# Designing a minibinder against an EF-Tu/EF1A C-terminal domain protein

A surface of β-strands and loops poses a double chemical problem. Polar groups that give up water need new hydrogen-bond partners, and the side chains around them must fit without crowding or leaving holes. Here an 86-residue minibinder faces that problem on a translation elongation factor EFTu/EF1A C-terminal domain-containing protein from Alteromonas, shown as what may be a single domain.

Target sequence: MPVMRVLVTMVDFEFISFERLIEFGLHTVPKHQHSSYRSGIRPNHWVRENQYTVIGQIDFIDCDRLASGQSCKAICSFYAPKEDEKLFTPGFKWDIGEATKIIGYGKVVSE

Starting binder: QSTFLVDVDGFTLMVRIEDEDGNPVDVLSLTVTLTRIGPKKYRVTVKVILDDDDDVFEYEPVLEDVPEPANAPNARYEGTAPLPNQ

Predicted starting complex, target first:
Amino acid sequence: MPVMRVLVTMVDFEFISFERLIEFGLHTVPKHQHSSYRSGIRPNHWVRENQYTVIGQIDFIDCDRLASGQSCKAICSFYAPKEDEKLFTPGFKWDIGEATKIIGYGKVVSE
Amino acid sequence: QSTFLVDVDGFTLMVRIEDEDGNPVDVLSLTVTLTRIGPKKYRVTVKVILDDDDDVFEYEPVLEDVPEPANAPNARYEGTAPLPNQ
């Protein structure tokens, strides 16, 4: 079996909080793998696909619960390095996961 | 890459999980707890689940020279693994 290494670093990035109106969608999965999610989840946002996740809570607007293959409008409250805020412009889309398992996507909504 | 930013009660950690060759490792769940064990010294408990078997792998690296707020708590902090079924 492979031996895992866990490397932890305290970071001193300048972090900021910001909100975006998003579409949050779940990918369709086979029935035996179905999960549903409620408002207020804090999944991993893989915005910089080759570097690190960012932190964001998703509060649903037009649904109470989201299941396989469904999407809804939501407010995502990010806590992320200041440099990352500029990525979140209308139409920007990123992978959302439970840790490394990609479960769906986020997309910044244009008005 | 298996690198996570984790916010633990105002402490921001970068947690990287890799195999012995430095390659990213797929994980199902990650839980991070920060425990103050002395001045500027913290134990980071990282619990990792790799698949649906519920086997938990635990790692406890120690961080030193950690900058502290004026009222550094003696409390245990728990990080940001998503809750898959709320």
């Amino acid at each position: 079996m492979p031996v895992m290494r866990v490397l932890v670093t305290m970071v001193d990035f300048e972090f900021i909080s910001f909100e975006r109106l998003i579409e949050f969608g779940l990918h369709t999965v086979p029935k035996h793998q179905h999960s549903s999610y409620r408002s207020g989840i804090r999944p991993n946002h893989w915005v910089r696909e080759n570097q690190y996740t960012v932190i964001g809570q998703i509060d649903f607007i037009d649904c109470d619960r989201l299941a396989s293959g469904q999407s809804c409008k939501a407010i995502c409250s990010f806590y992320a390095p200041k440099e990352d805020e500029k990525l979140f412009t209308p139409g920007f889309k990123w992978d959302i996961g439970e840790a490394t398992k990609i479960i769906g996507y986020g997309k910044v909504v244009s008005e | 890459q298996s690198t996570f930013l984790v916010d633990v009660d105002g402490f921001t950690l970068m947690v990287r999980i890799e195999d012995e060759d430095g390659n990213p490792v797929d994980v199902l769940s990650l839980t991070v707890t920060l425990t103050r064990i002395g001045p500027k010294k913290y134990r980071v408990t990282v619990k990792v689940i790799l698949d649906d078997d519920d086997d938990v792998f635990e790692y406890e690296p120690v961080l030193e020279d950690v900058p502290e707020p004026a009222n550094a708590p003696n409390a245990r902090y728990e990080g940001t693994a998503p809750l898959p079924n709320q």

All structures and effects on binding are computed, and none has been tested by experiment. Each mutant is built on, and compared with, the best design so far. Swaps are always in the binder, and target residues are marked as such.

## 1. N85P

Q: N85, in the binder's C-terminal loop, hydrogen-bonds to target S35. What does N85P do?

A: Predicted binding is sharply reduced, and the model finds no reliable complex. Proline lacks asparagine's amide and restricts the backbone, and either could unsettle this loop.

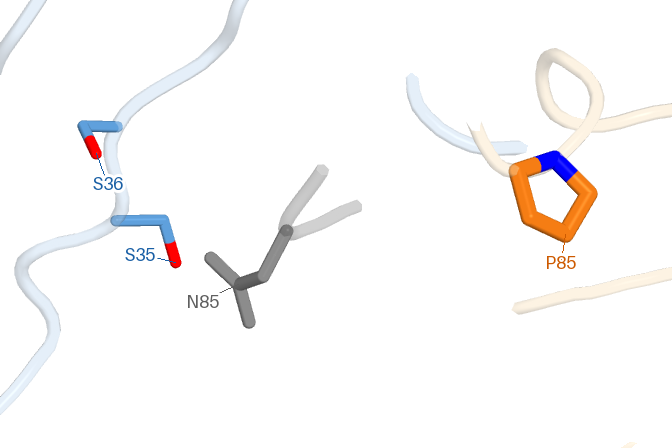
N85P overlaid on the earlier pose near target S35 and S36, with the old side chain gray, the new one orange and target residues blue. Here and below, any dashes link polar atoms that lie close in one sampled model; the text counts only contacts that most of the models share.

## 2. T3V+L5E+R16E

Q: In strand 1, T3 lies against target Y52 and pairs backbones with target T53, while L5 contacts target F15, Y52 and P81. R16, in strand 2, pairs with and rests on target L7. How does T3V+L5E+R16E fare?

A: Predicted binding is greatly reduced, with no trustworthy pose. Placing carboxylates against hydrophobic residues is a plausible cost, though the three effects cannot be separated.

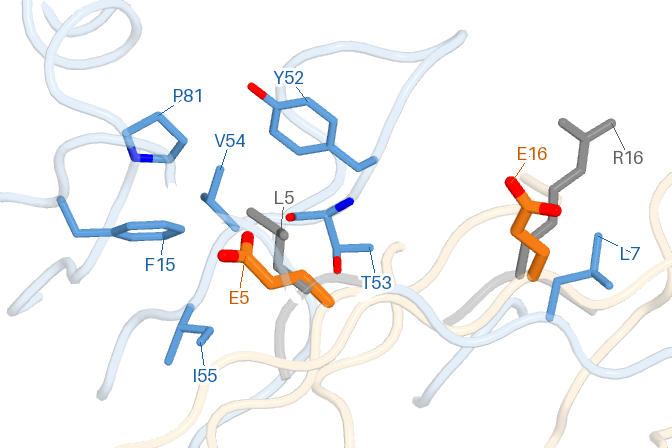
R16E and L5E overlaid on the earlier pose near target L7, F15, Y52 and P81.

## 3. M14R

Q: M14, in strand 2, pairs backbones with target T9 and lays its side chain on target V11, F13 and Y52. What follows from M14R?

A: The swap brings a large reduction in predicted binding, and the binder's placement becomes uncertain. Arginine is flexible like methionine, but its charged tip is probably costly to strip of water among these hydrophobic and aromatic groups.

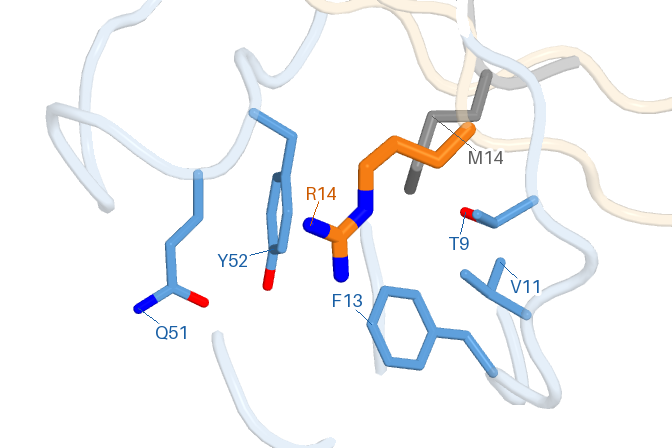
M14R with target T9, V11, F13 and Y52.

## 4. E18H+D26H+V48A

Q: E18, in strand 2, pairs backbones with target R5. Loop residue D26 grazes target T100, and V48, in strand 4, has no consistent target contact. What about E18H+D26H+V48A?

A: Predicted binding is heavily reduced, and no dependable complex emerges. Losing a negative charge near target R5 might matter, as might a cavity left by alanine, but neither is tested alone.

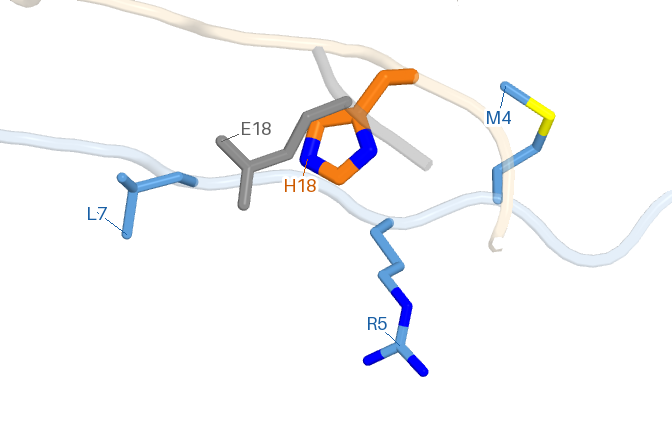
E18H with target M4, R5 and L7.

## 5. L5K

Q: L5 sits against target F15, Y52 and P81, and its backbone hydrogen-bonds to target T53. What happens with L5K?

A: Predicted binding is much reduced, again without a reliable pose. Mutant 2 carried the opposite charge here, so the simplest inference is that this hydrophobic patch accommodates charge of either sign poorly.

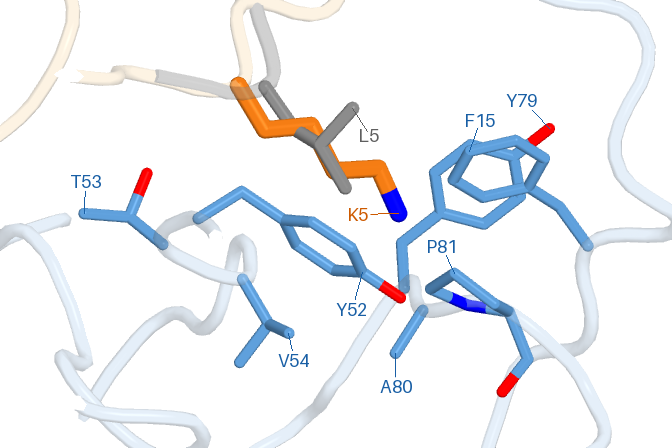
L5K overlaid on the earlier pose near target F15, Y52, T53 and P81.

## 6. L63M

Q: L63, in strand 6, rests on target V8 and M10. How does L63M compare?

A: The reduction in predicted binding is large, and the model cannot place the binder with confidence. Both residues are hydrophobic, so leucine's branched shape may matter for the interface or the binder's fold. The contacts do not settle it.

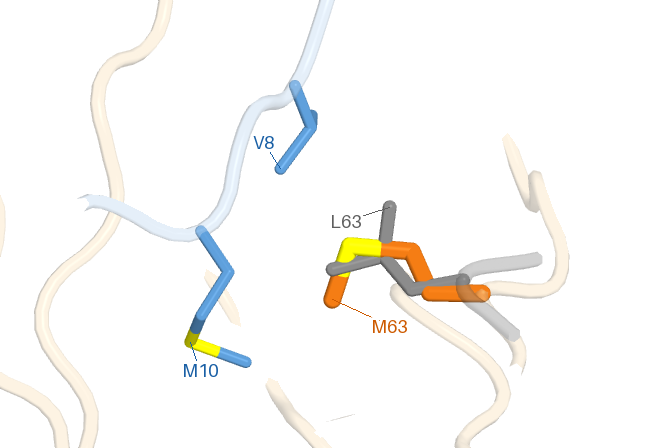
L63M overlaid on the earlier pose near target V8 and M10.

## 7. T3V+R16W+E18M

Q: T3, R16 and E18 pair backbones with target T53, L7 and R5, respectively, and the first two also lean on target Y52 and L7. What comes of T3V+R16W+E18M?

A: Predicted binding is strongly reduced, leaving no credible pose. All three swaps add hydrophobic character, possibly where water-facing groups are needed, and tryptophan may also crowd its neighbors. No single swap can be blamed.

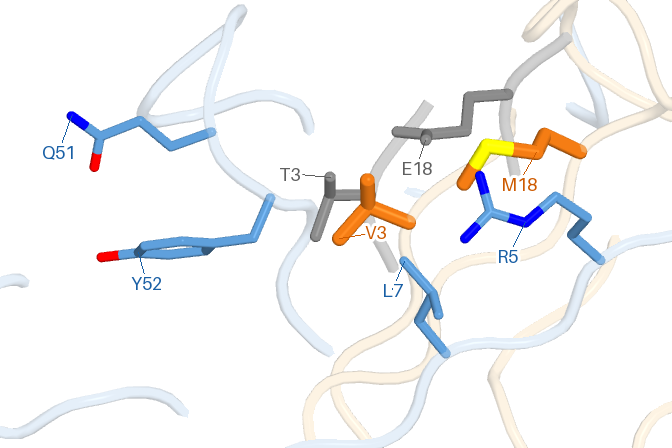
T3V and E18M with target R5, L7, Q51 and Y52.

## 8. D26T+V27H+F57G

Q: In a binder loop, D26 brushes target T100 and V27 hydrogen-bonds to it through the backbone. F57, in strand 5, covers target M4. Where does D26T+V27H+F57G lead?

A: It leads to far lower predicted binding and an unresolved pose. Glycine removes a whole ring and tends to destabilize strands, although the loop swaps could also contribute.

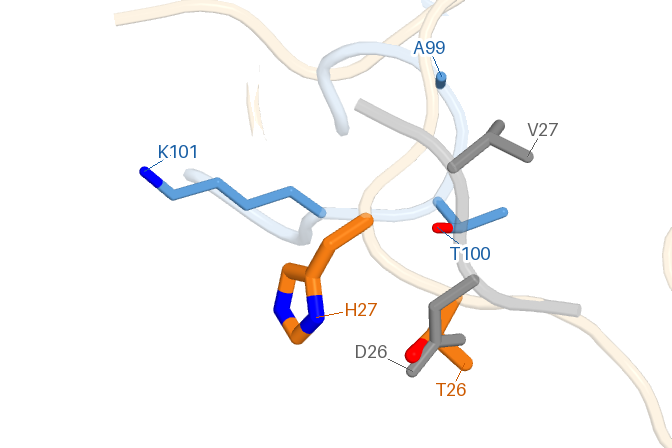
V27H and D26T overlaid on the earlier pose near target A99, T100 and K101.

## 9. Q1W+V6I+D19E

Q: The N-terminal Q1 contacts target N50. V6, in strand 1, only skims target I55, and D19, in strand 2, lightly touches target P2 through R5. What does Q1W+V6I+D19E do?

A: Predicted binding is reduced by a wide margin. W1 lies on target R5 and L7, E19 meets target P2, and I6 still skims target I55. Despite some gains elsewhere, binder M14, V44 and V46 lose contact with target Y52, V8 and V6, respectively. The new contacts may come at the expense of more valuable hydrophobic packing.

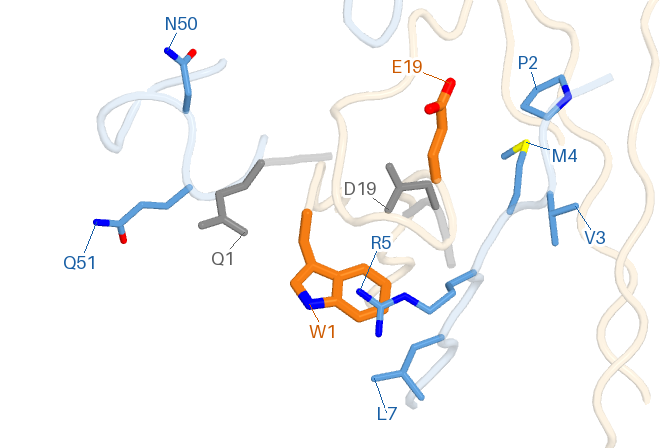
Q1W and D19E with target P2, R5, L7 and N50.

## 10. T12V

Q: T12, in strand 2, pairs backbones with target V11 and touches target V11 and F15. What is the effect of T12V?

A: Predicted binding is improved, and this mutant becomes the best design so far. V12 keeps both side-chain contacts and reaches target Y79, although the backbone bond is not seen in this model. Binder V27 also settles against target T100. Valine keeps threonine's shape while replacing its hydroxyl with a methyl, which probably suits these nonpolar neighbors.

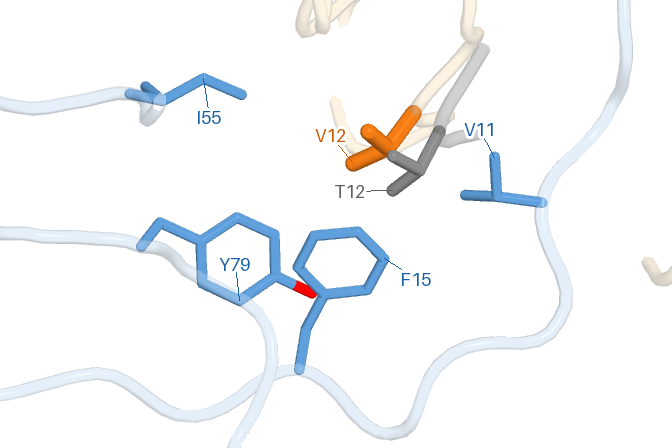
T12V with target V11, F15, I55 and Y79.

## 11. R16Y

Q: R16 contacts target L7 through both backbone and side chain. With V12 in place, how does R16Y fare?

A: Predicted binding is greatly reduced. Y16 keeps both interactions and binder L13 gains contact with target V8, but binder F4, L5 and V46 lose contact with target T100, T53 and V6, respectively. The ring may shift the binder, or the positive charge may be missed.

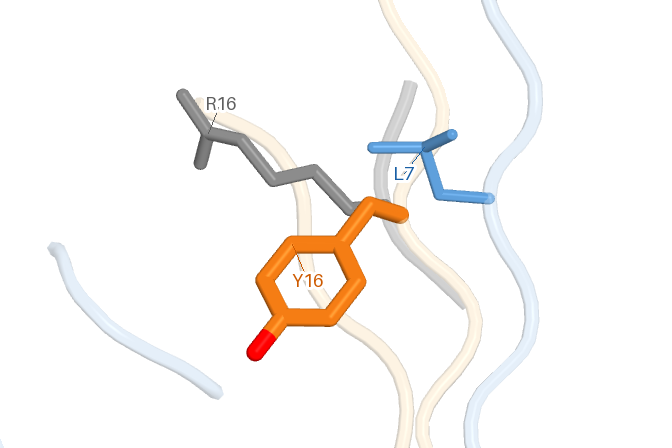
R16Y with target L7.

## 12. V12T+P82T+N85P

Q: V12 contacts target V11, F15 and Y79. P82, in strand 7, lies against target P43, N44, E98 and A99, and N85 now touches target I41. What does V12T+P82T+N85P give?

A: It gives a steep reduction in predicted binding and no reliable complex. The mutant undoes T12V and repeats N85P, which was costly alone, so P82T need not be responsible.

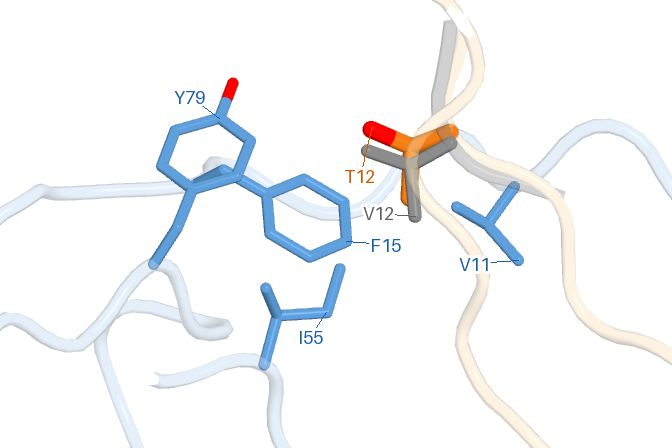
V12T overlaid on the earlier pose near target V11, F15, I55 and Y79.

## 13. S2I+V12I+D26T

Q: Loop residues S2 and D26 both graze target T100, and S2 also brushes target W46. V12 sits on target V11, F15 and Y79. What happens with S2I+V12I+D26T?

A: Predicted binding is much reduced. I2 rests on target W46, I12 keeps valine's partners and shows the backbone bond to target V11, and T26 remains peripheral. Meanwhile, binder Q1, F4 and L5 lose contact with target W46, T100 and T53, respectively. Added bulk may displace strand 1, but the responsible swap is unknown.

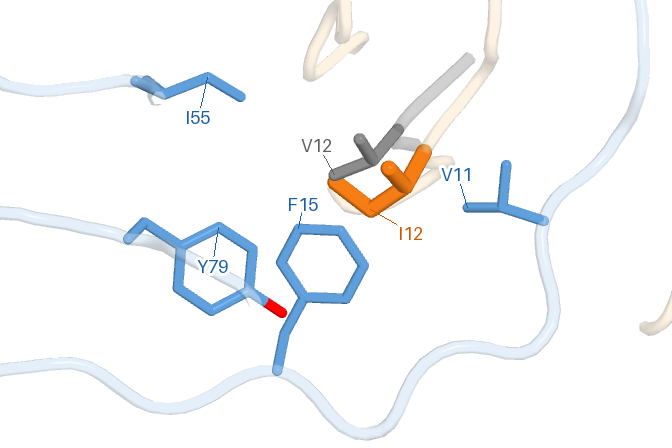
V12I with target V11, F15, I55 and Y79.

## 14. M14P+Y59K+P61V

Q: M14 pairs with target T9 and covers target V11, F13 and Y52. Y59, in strand 5, contacts target M4 and V6, and loop residue P61 meets target V8. How does M14P+Y59K+P61V compare?

A: Predicted binding is reduced, though less severely than in mutant 13. P14 touches target T9 and V11 but loses the aromatic contacts and, lacking a backbone NH, the hydrogen bond. K59 retains only target V6, which V61 merely grazes. Other contacts shift both ways, and thinner hydrophobic coverage probably adds to the cost.

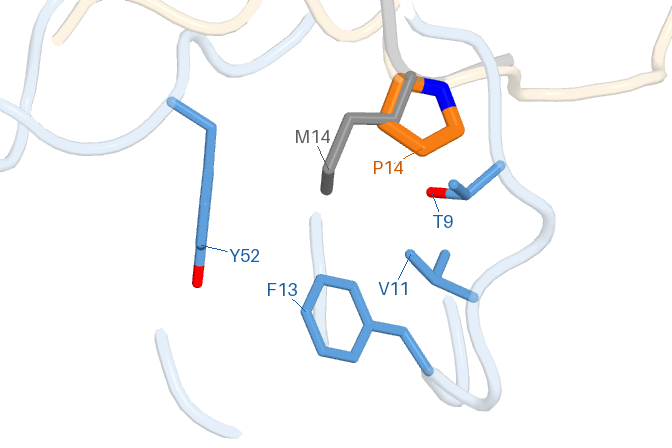
M14P with target T9, V11, F13 and Y52.

## 15. Q1E

Q: In the best design so far, Q1 touches target W46 and N50. What does Q1E do?

A: Predicted binding is essentially unchanged, and the swap is not carried forward. E1 keeps both contacts. Glutamate is about the size of glutamine, and at the chain's end its charge can probably stay in water.

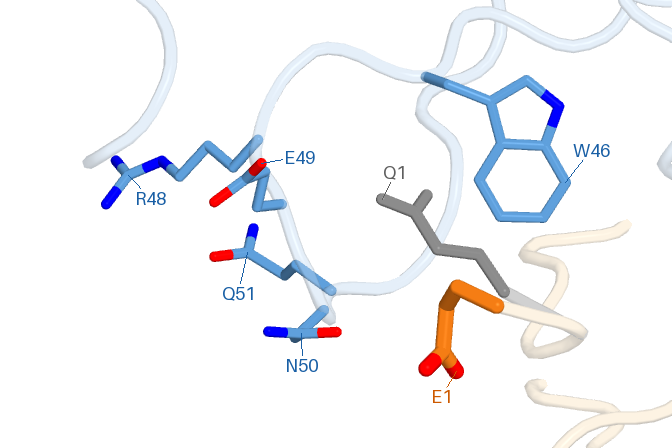
Q1E with target W46, R48, E49 and N50.

## 16. R16K+F57Y+P82T

Q: R16 pairs with and rests on target L7, F57 covers target M1, P2 and M4, and P82 contacts target P43, N44, E98 and A99. What comes of R16K+F57Y+P82T?

A: Predicted binding is improved, and all three swaps are kept. K16 and Y57 preserve their predecessors' contacts, while T82 makes no lasting contact with the target. Binder P84 now meets target E98, and binder L13 meets target V8. Conserving the charge at 16 and the ring at 57 may hold the interface together while the tail readjusts, but no swap can take individual credit.

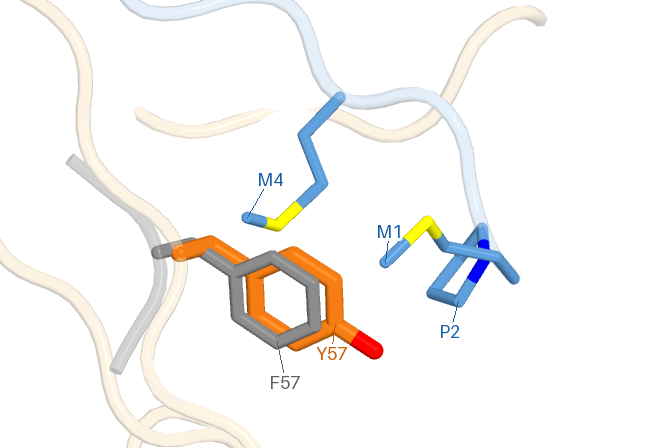
F57Y with target M1, P2 and M4.

## What this target wants from a binder

The best design overall carries T12V+R16K+F57Y+P82T. Its predicted binding is greatly improved over the start, and its interface is modeled with confidence.

Final binder: QSTFLVDVDGFVLMVKIEDEDGNPVDVLSLTVTLTRIGPKKYRVTVKVILDDDDDVYEYEPVLEDVPEPANAPNARYEGTATLPNQ

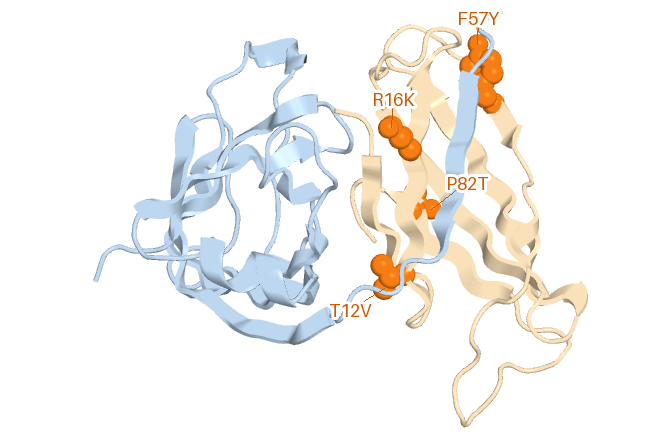
The final complex, with the target pale blue, the binder pale orange and the side chains that differ from the start as orange spheres.

The predictions favor backbone pairing flanked by well-fitted hydrophobic side chains. Binder residues 12, 14, 16, 18 and 20 hydrogen-bond to target V11, T9, L7, R5 and V3, while binder T3 and V27 anchor to target T53 and T100.

Around that frame, the models favor valine at binder position 12, beside target V11 and F15, and uncharged, hydrophobic side chains at 5 and 14, against the target's aromatic residues. Leucine is preferred to methionine at 63. The best design also keeps binder F4 on target W46 and aromatic rings at 57 and 59 over target M4, though these are not tested singly. Position 16 appears to suit a flexible, positively charged side chain, while position 1 accepts glutamine or glutamate.

The predictions argue against charge at 5 or 14, a ring at 16, and proline at 85 or within the paired strand. They also discourage extra bulk that gains local contacts while loosening the packing elsewhere.